Substitutions in a minibinder for YaaA

The target is the bacterial peroxide stress protein YaaA.

Target sequence: MYFLLSPAKSLNETDAIPVNLGNYYSQPELIAHSQSLMKVLKSKEPVDLQELMSISDDLAQLNATRNQQWHWSEDKPFTDDESGNAAKPAGYLFDGDVYTGLDMYHMDKETAVYVNEHLGILSGLYGVLKPLDLIQPYRLEMGTKLKNARGDNLYEFWEKK

Starting minibinder sequence: QYLSREERREKLILFMKYFDKLPGVVDLNELIEIFKDKEKAKKYIDEVSKNYPEMKEALKKFF

Predicted starting complex, target first:
């Protein structure tokens, strides 16, 4: 049995991860598709993001900056520290009611690894994430009507993925 | 208060471990909310028991 979780709109970019999970971090499995979507997002001005996502001007400016800073490539994959292409595991980055209930910050190593093997997070940008997939900050709800190379929305983009 | 944050986390992990070998997919967003509220937990057990009566006693262990 697989367990599914939605992403959160709020992100915890600041709290340190209390256990050493460095050997268990991974790259998002569908990252090449994420790059394709981010090229479209990088073309959006704050006003376009505001209309696209029905967000405030402040959030639109924040996410425009996030989009410009977002980077992944095979020679510069996501890293768990500032010495490289810094990112944070999805299960520790997403912040909100359900992630407070899951409460990975209070799991021991063995429990976090178990959860990573049985939990998928549905993401508009990444498709599907494991809790220990390294990601960079973003905002793109799966219901957002973003035109892309595969269709007029994200459901068409992620079709059967 | 029905369950503390720590108790909800522990019960969630136990639920996952108990059911992880069964086929299918579970929406964890709903399950997390159910652990916060005894009345929601009762409704969840009642709804699942209508379609899967054999699960009733197992579900009571977690709620």
């Amino acid at each position: 049995m697989y367990f599914l979780l939605s992403p959160a709109k709020s992100l915890n970019e600041t709290d340190a991860i209390p256990v050493n999970l460095g050997n268990y971090y991974s790259q998002p499995e569908l990252i090449a598709h994420s790059q394709s979507l981010m090229k479209v997002l990088k073309s959006k001005e704050p006003v376009d993001l505001q209309e696209l996502m029905s967000i405030s001007d402040d959030l639109a400016q924040l996410n425009a900056t996030r989009n410009q800073q977002w980077h992944w490539s095979e020679d510069k994959p996501f890293t768990d520290d500032e010495s490289g292409n810094a990112a944070k595991p999805a299960g520790y980055l997403f912040d909100g009611d359900v992630y407070t209930g899951l409460d990975m910050y209070h799991m021991d190593k063995e429990t976090a690894v178990y959860v990573n093997e049985h939990l998928g997070i549905l993401s508009g940008l990444y498709g599907v994430l494991k809790p220990l997939d390294l990601i960079q900050p973003y905002r793109l709800e799966m219901g957002t009507k973003l035109k892309n190379a595969r269709g007029d929305n994200l459901y068409e983009f992620w079709e059967k993925k | 208060q029905y369950l503390s944050r720590e108790e909800r986390r522990e019960k969630l992990i136990l639920f996952m471990k108990y059911f992880d070998k069964l086929p299918g997919v579970v929406d964890l967003n709903e399950l997390i909310e159910i652990f916060k509220d005894k009345e929601k937990a009762k409704k969840y057990i009642d709804e699942v028991s209508k379609n899967y009566p054999e699960m009733k006693e197992a579900l009571k262990k977690f709620f």

All structures and outcomes here are computed predictions, and none has been confirmed by experiment.

Can I order K17V without worrying about losing binding? No, predicted binding drops sharply. In the starting design, K17 on the binder's first helix rests against the target's Y114 and hydrogen bonds to it through the backbone. With valine, the model cannot place the binder reliably. Valine branches close to the backbone and tends to sit poorly in helices, which may be the trouble. The starting sequence remains the working design.

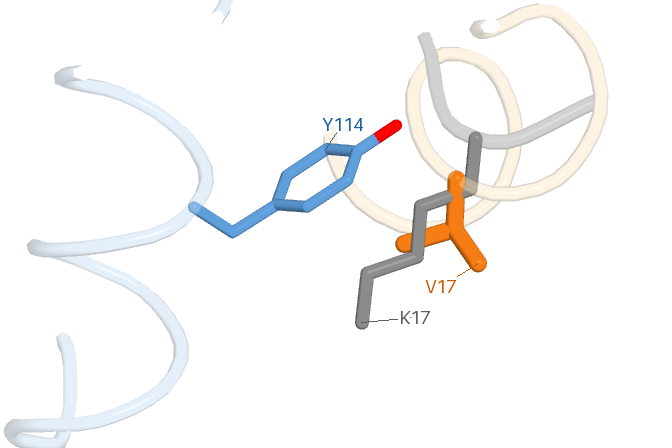
K17V beside the target's Y114, with the old side chain in gray, the new one in orange and target residues in blue. Each close-up shows one of several predicted models, with close polar atoms joined by dashes; the text counts only contacts that most of the models share.

Does L22F damage binding to the target? It doesn't; predicted binding is about the same. This binder loop residue keeps its backbone hydrogen bond with the target's M1 but loses its side-chain contact there, while the binder's M55 picks one up. Some hydrogen bonds to the target's Y114 and S6 also disappear. With no net gain, the working design keeps leucine.

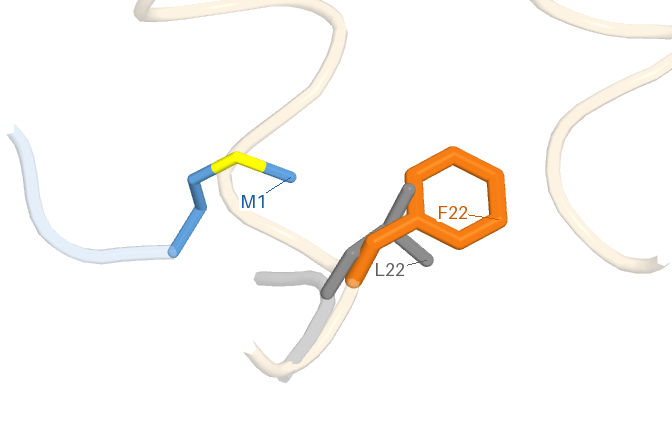
L22F next to the target's M1.

Might the K17A mutant be expected to bind more poorly? No, it should bind better. Alanine gives up lysine's side-chain contact with the target's Y114 but keeps the backbone hydrogen bond. Nearby, the binder's D20 settles against Y114, and its R9 and F19 reach the target's M107 and M1, while L12, M16 and L22 lose some packing. Alanine favors helices, which could explain why it helps where valine hurts. K17A joins the working design.

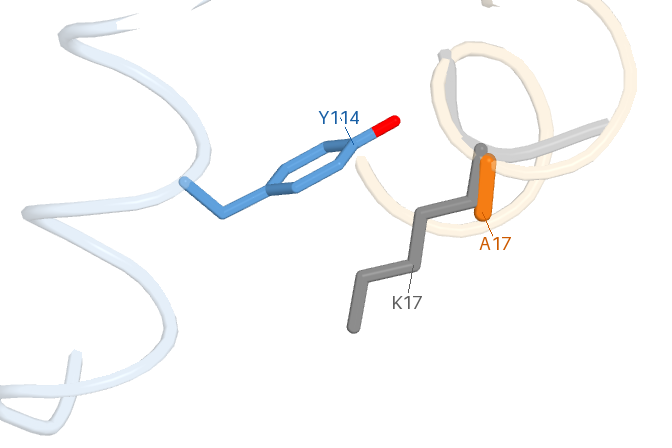
K17A next to the target's Y114.

Is N29D safe to order? No, binding is predicted to fall steeply. N29, on the binder's second helix, lies against the target's L5 and hydrogen bonds with S6, including its backbone. The mutant has no dependable bound position. Aspartate has nearly the same shape but adds a charge and lacks the amide's hydrogen bond donor, though the contacts don't establish that either is the cause. Asparagine stays.

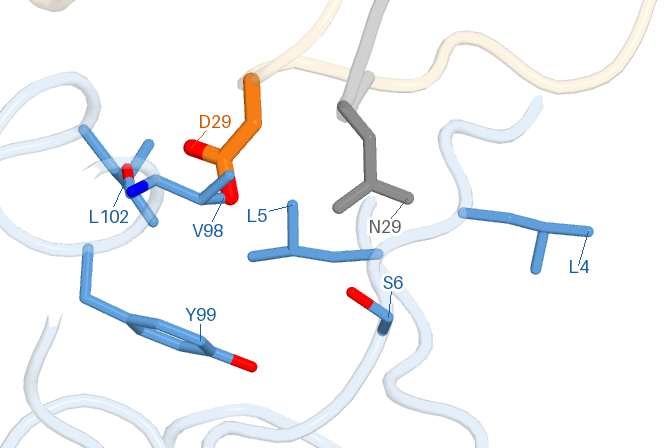
N29D, overlaid on the earlier design's pose, near the target's L5, S6 and V98.

Does D20R hurt binding? It does; predicted binding suffers badly. The binder's D20 hydrogen bonds to the target's Y114, touches both that ring and H118, and pairs its backbone with M1. With arginine, no convincing complex forms. A short hydrogen bond acceptor plausibly suits this spot better than a long, positively charged donor, and the working design keeps D20.

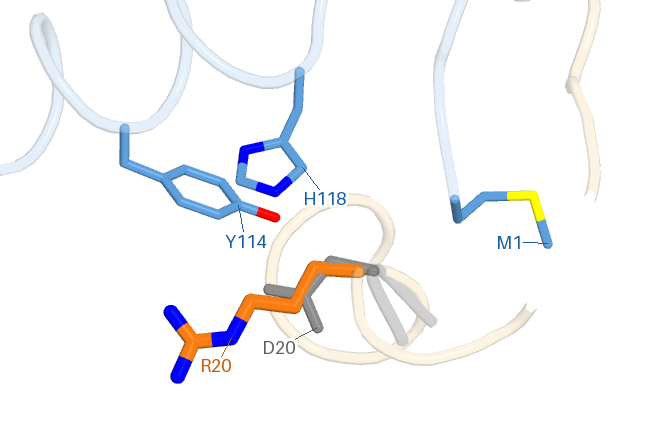
D20R among the target's M1, Y114 and H118.

Should F19Y+V26I be expected to bind more poorly? Yes, much poorer binding is expected. The binder's F19 sits against the target's M1, whereas tyrosine only grazes M1 and F3. On the binder's strand, isoleucine keeps valine's contacts with M1 and F3 and its backbone pairing with Y2 and L4. The binder's M16 loses the target's V115, and N29 moves against S6. These modest shifts don't explain so large a drop or single out either substitution. Neither is kept.

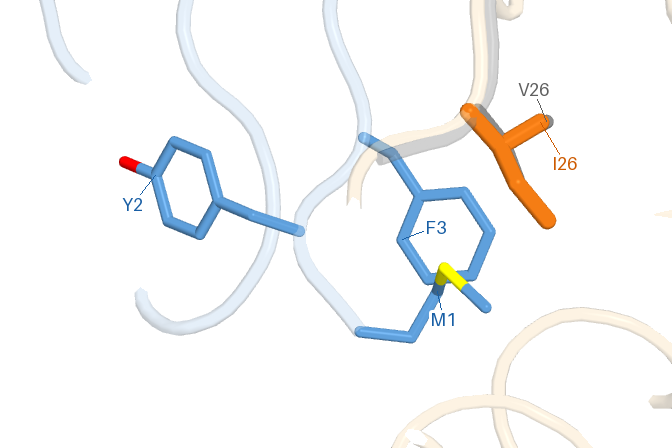
The V26I substitution beside the target's M1, Y2 and F3.

Can I order R8Q without risking binding? No, predicted binding drops a long way. R8, on the binder's first helix, has no consistent contact with the target, yet glutamine leaves the model unsure where the binder goes. The contacts offer no explanation. Arginine might support the binder's own fold or charge balance, and it stays.

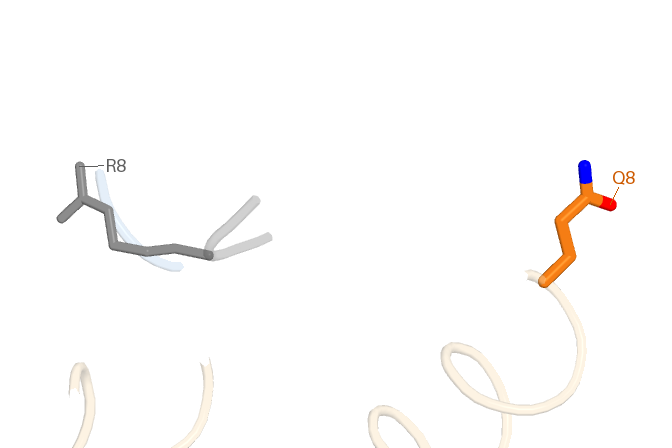
R8Q, overlaid on the earlier design's pose, with no target residue near enough to draw.

Does I13V+F15H damage binding? It does, severely, according to the prediction. On the binder's first helix, I13 touches the target's T111 and F15 touches its F3. The mutant cannot be docked with any certainty. Valine shortens one nonpolar contact and histidine makes the other more polar, so either or both could be responsible. The pair is set aside.

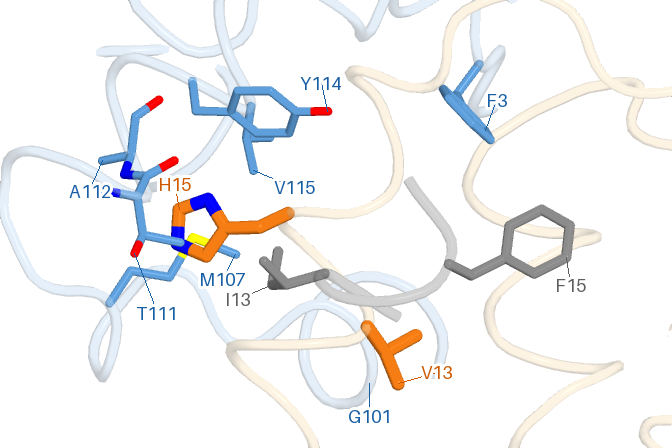
I13V+F15H, overlaid on the earlier design's pose, with target residues including F3, T111 and Y114.

Might R5E bind the target more poorly? Yes, far poorer binding is expected. The binder's R5 lies along the target's T100 and D103 and forms a salt bridge with D103. With glutamate, the binder finds no settled position. The likely reason is that a negative charge now faces a negative target residue, turning attraction into repulsion. R5 is retained.

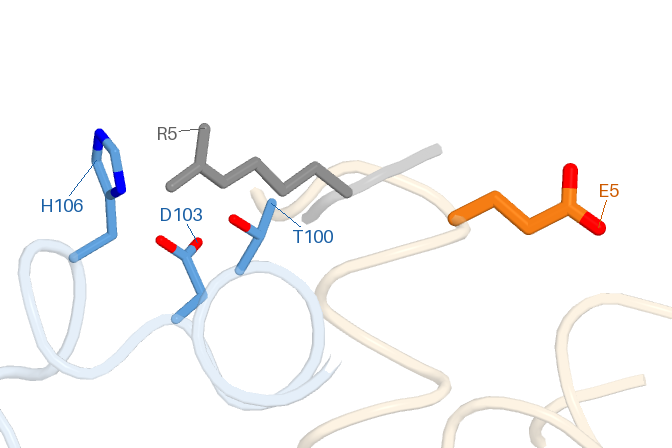
R5E, overlaid on the earlier design's pose, near the target's T100, D103 and H106.

Could I order I13K and count on keeping binding? No, the model predicts a large loss. The binder's I13 meets the target at T111, close to the nonpolar M107 and V115, and lysine yields no trustworthy complex. Burying a charge in that setting is probably costly, so the working design keeps isoleucine.

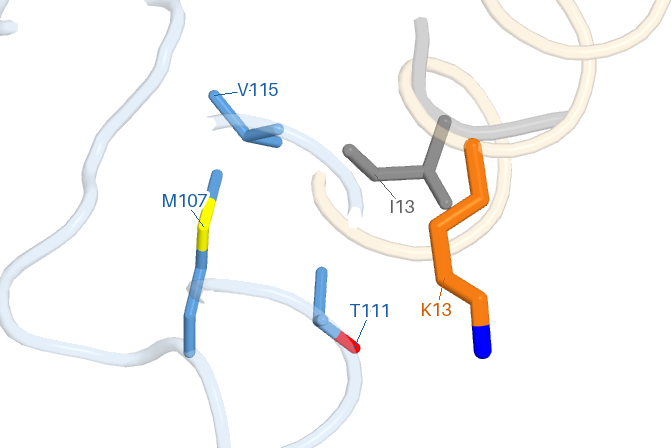
I13K near the target's M107, T111 and V115.

Is D20L+L22M harmful to binding? It is; predicted binding falls heavily. Both binder positions make backbone hydrogen bonds with the target's M1, and D20 also engages Y114 and H118. The mutant's placement is too uncertain to read new contacts. Leucine cannot replace aspartate's side-chain hydrogen bonding, which would fit the D20R result, but L22M may contribute too. Both are left behind.

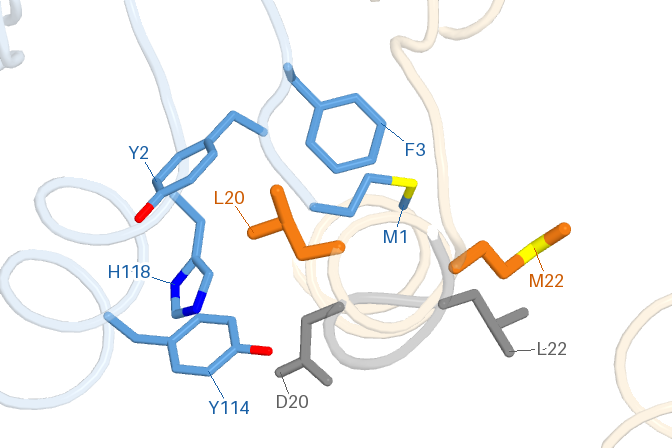
D20L+L22M with the target's M1, Y2, F3, Y114 and H118.

Would I13K+V26I be expected to bind less well? Yes, it should bind far less well. The substitutions alter the binder's contact with the target's T111 and its strand contact with M1 and F3, and no reliable complex results. I13K does this on its own, so we learn only that V26I does not rescue it. The working design is unchanged.

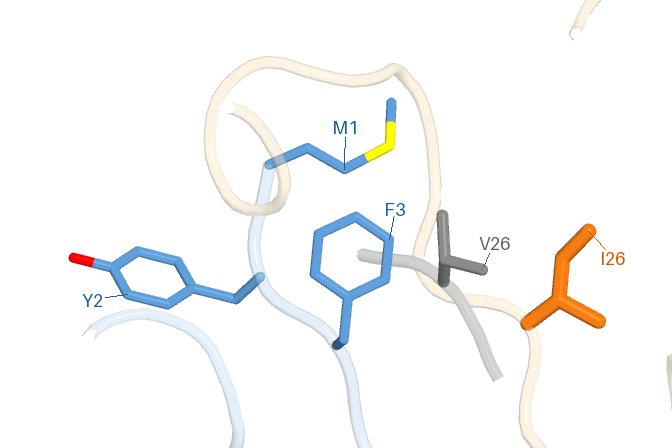
The V26I substitution, overlaid on the earlier design's pose, beside the target's M1, Y2 and F3.

Can I order L22E+V26M with no worry about binding? No, a steep drop is predicted. The binder's L22 and V26 both make backbone bonds along the start of the target's chain, L22 with M1 and V26 with Y2 and L4. The model cannot settle on an arrangement for the mutant. A charge beside the target's greasy M1 may be unwelcome, but the two substitutions cannot be separated here. Neither carries forward.

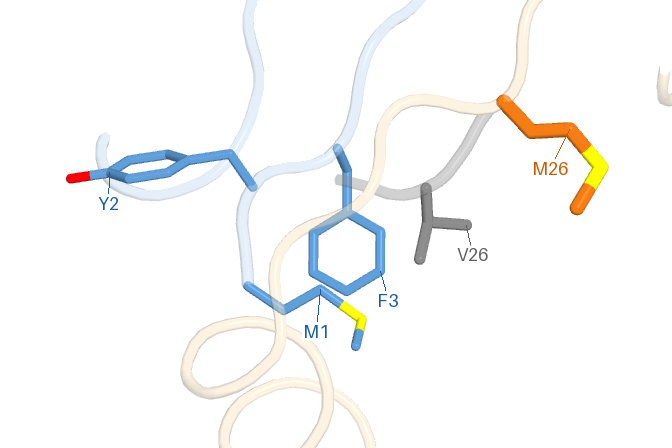
The V26M substitution, overlaid on the earlier design's pose, beside the target's M1, Y2 and F3.

Does N29L weaken binding? It does, and the predicted loss is large. Leucine is close to asparagine in size, but its side chain cannot make the hydrogen bonds that the binder's N29 forms with the target's S6. The binder no longer docks convincingly. That suggests a need for a polar group, although the N29D result shows that polarity alone is no guarantee. N29 remains.

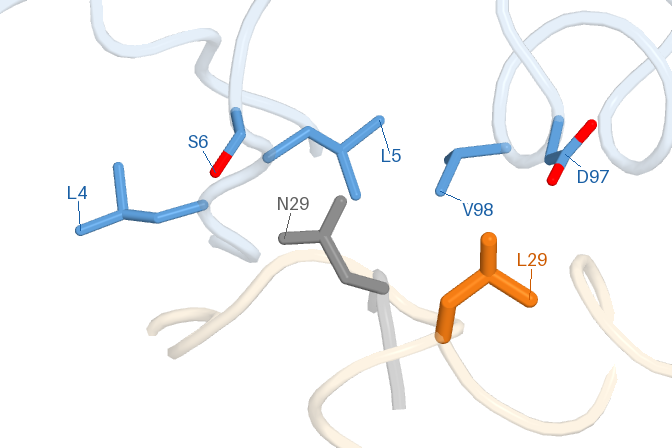
N29L near the target's L5, S6, D97 and V98.

Might R5N+L22W be a poorer binder? Yes, poorer binding is expected, though the drop is smaller than with R5E. Asparagine at binder position 5 makes no lasting contact, giving up the target's T100 and the salt bridge with D103. Tryptophan at 22 preserves the backbone bond with the target's M1. The lost arginine contacts are the more visible explanation, but tryptophan is not tested alone. The pair is dropped.

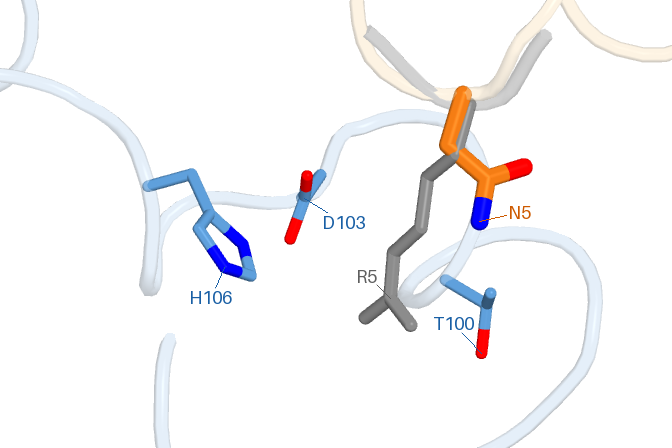
The R5N substitution near the target's T100, D103 and H106.

Is M16Q+P23L safe to order? No, binding is predicted to fall sharply. The binder's M16 nestles against the target's F3 and V115, with a backbone hydrogen bond to Y114, while P23 in the binder's loop only brushes M1. The mutant has no well-defined bound position. Glutamine puts a polar group in a nonpolar spot, and removing proline may loosen the loop, so either could matter. Neither is adopted.

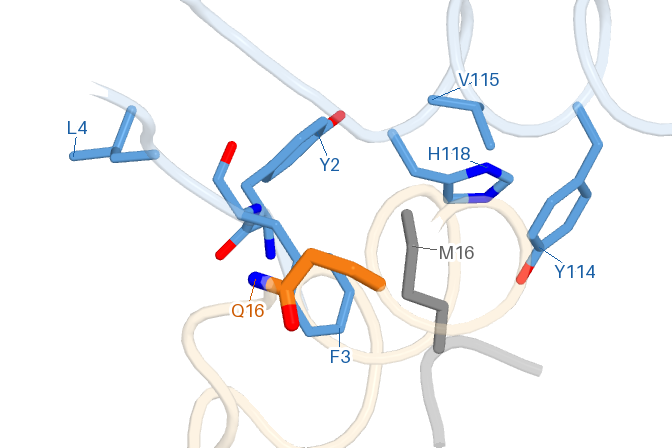
The M16Q substitution, overlaid on the earlier design's pose, with target residues including F3, Y114 and V115.

Does V25T damage binding? It doesn't; predicted binding improves. On the binder's strand, valine touches the target's L4, whereas threonine leans against Y2. The binder's M16 also regains its packing against the target's Y114. Threonine keeps the branched shape that suits a strand, and its hydroxyl may be more comfortable at the edge of the interface, though no new hydrogen bond to the target appears. V25T joins K17A in the working design.

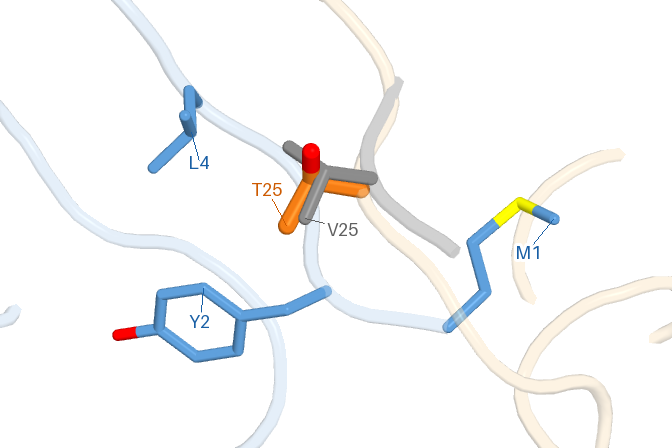
V25T beside the target's M1, Y2 and L4.

Might V26M+N29D be expected to bind more poorly? No, it should bind better. Methionine keeps the binder strand's contacts with the target's M1 and F3 and its backbone pairing with Y2 and L4. Aspartate keeps the contact with L5 and the hydrogen bonds with S6, and now nestles against S6 too. The binder's L12 regains the target's L102, while F15, M16 and F19 lose contact with the target's F3, V115 and M1, respectively.

Both substitutions appeared earlier in mutants with far worse predictions, N29D alone and V26M with L22E. They may depend on each other or on T25, and the contacts don't say which. Both enter the working design.

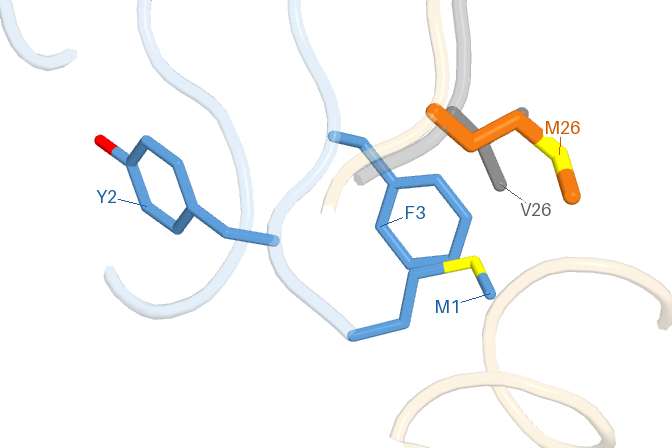
The V26M substitution beside the target's M1, Y2 and F3.

The best design overall is K17A+V25T+V26M+N29D. It is predicted to bind far better than the starting design, and its interface is modelled with confidence.

Final sequence: QYLSREERREKLILFMAYFDKLPGTMDLDELIEIFKDKEKAKKYIDEVSKNYPEMKEALKKFF

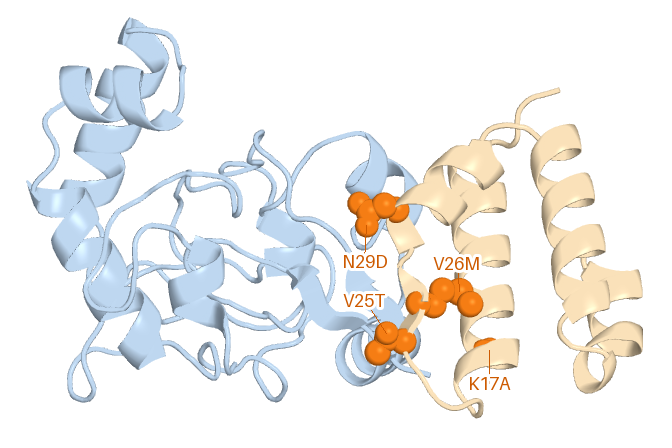
The final complex, with the target in pale blue, the binder in pale orange and the side chains that differ from the start as orange spheres.

The predictions favor a binder that pairs its backbone with the target's M1, Y2 and L4, using positions 20, 22, 24, 26 and 28. Along that stretch they favor threonine at 25 and nonpolar side chains at 26 and 28 to cover the target's F3. Binder position 29 appears to need a short hydrogen bonding side chain for the target's S6: asparagine, or aspartate in the company of T25 and M26. Beyond it, the final design sets I32 against the target's V98 and G101 and K36 in a salt bridge with D97, with E33 near that same negative charge, though none of these three positions is varied here.

On the binder's first helix, the predictions favor arginines at 5 and 9 facing the target's D103, and nonpolar residues at 12, 13 and 16 against L102, T111, F3 and Y114. They also favor alanine at 17 and aspartate at 20, beside the target's Y114 and H118. They disfavor a negative charge at 5, lysine at 13, valine at 17, arginine at 20 and leucine at 29. Even R8, with no steady target contact, looks worth keeping, and a substitution's predicted effect in one sequence may not hold in another.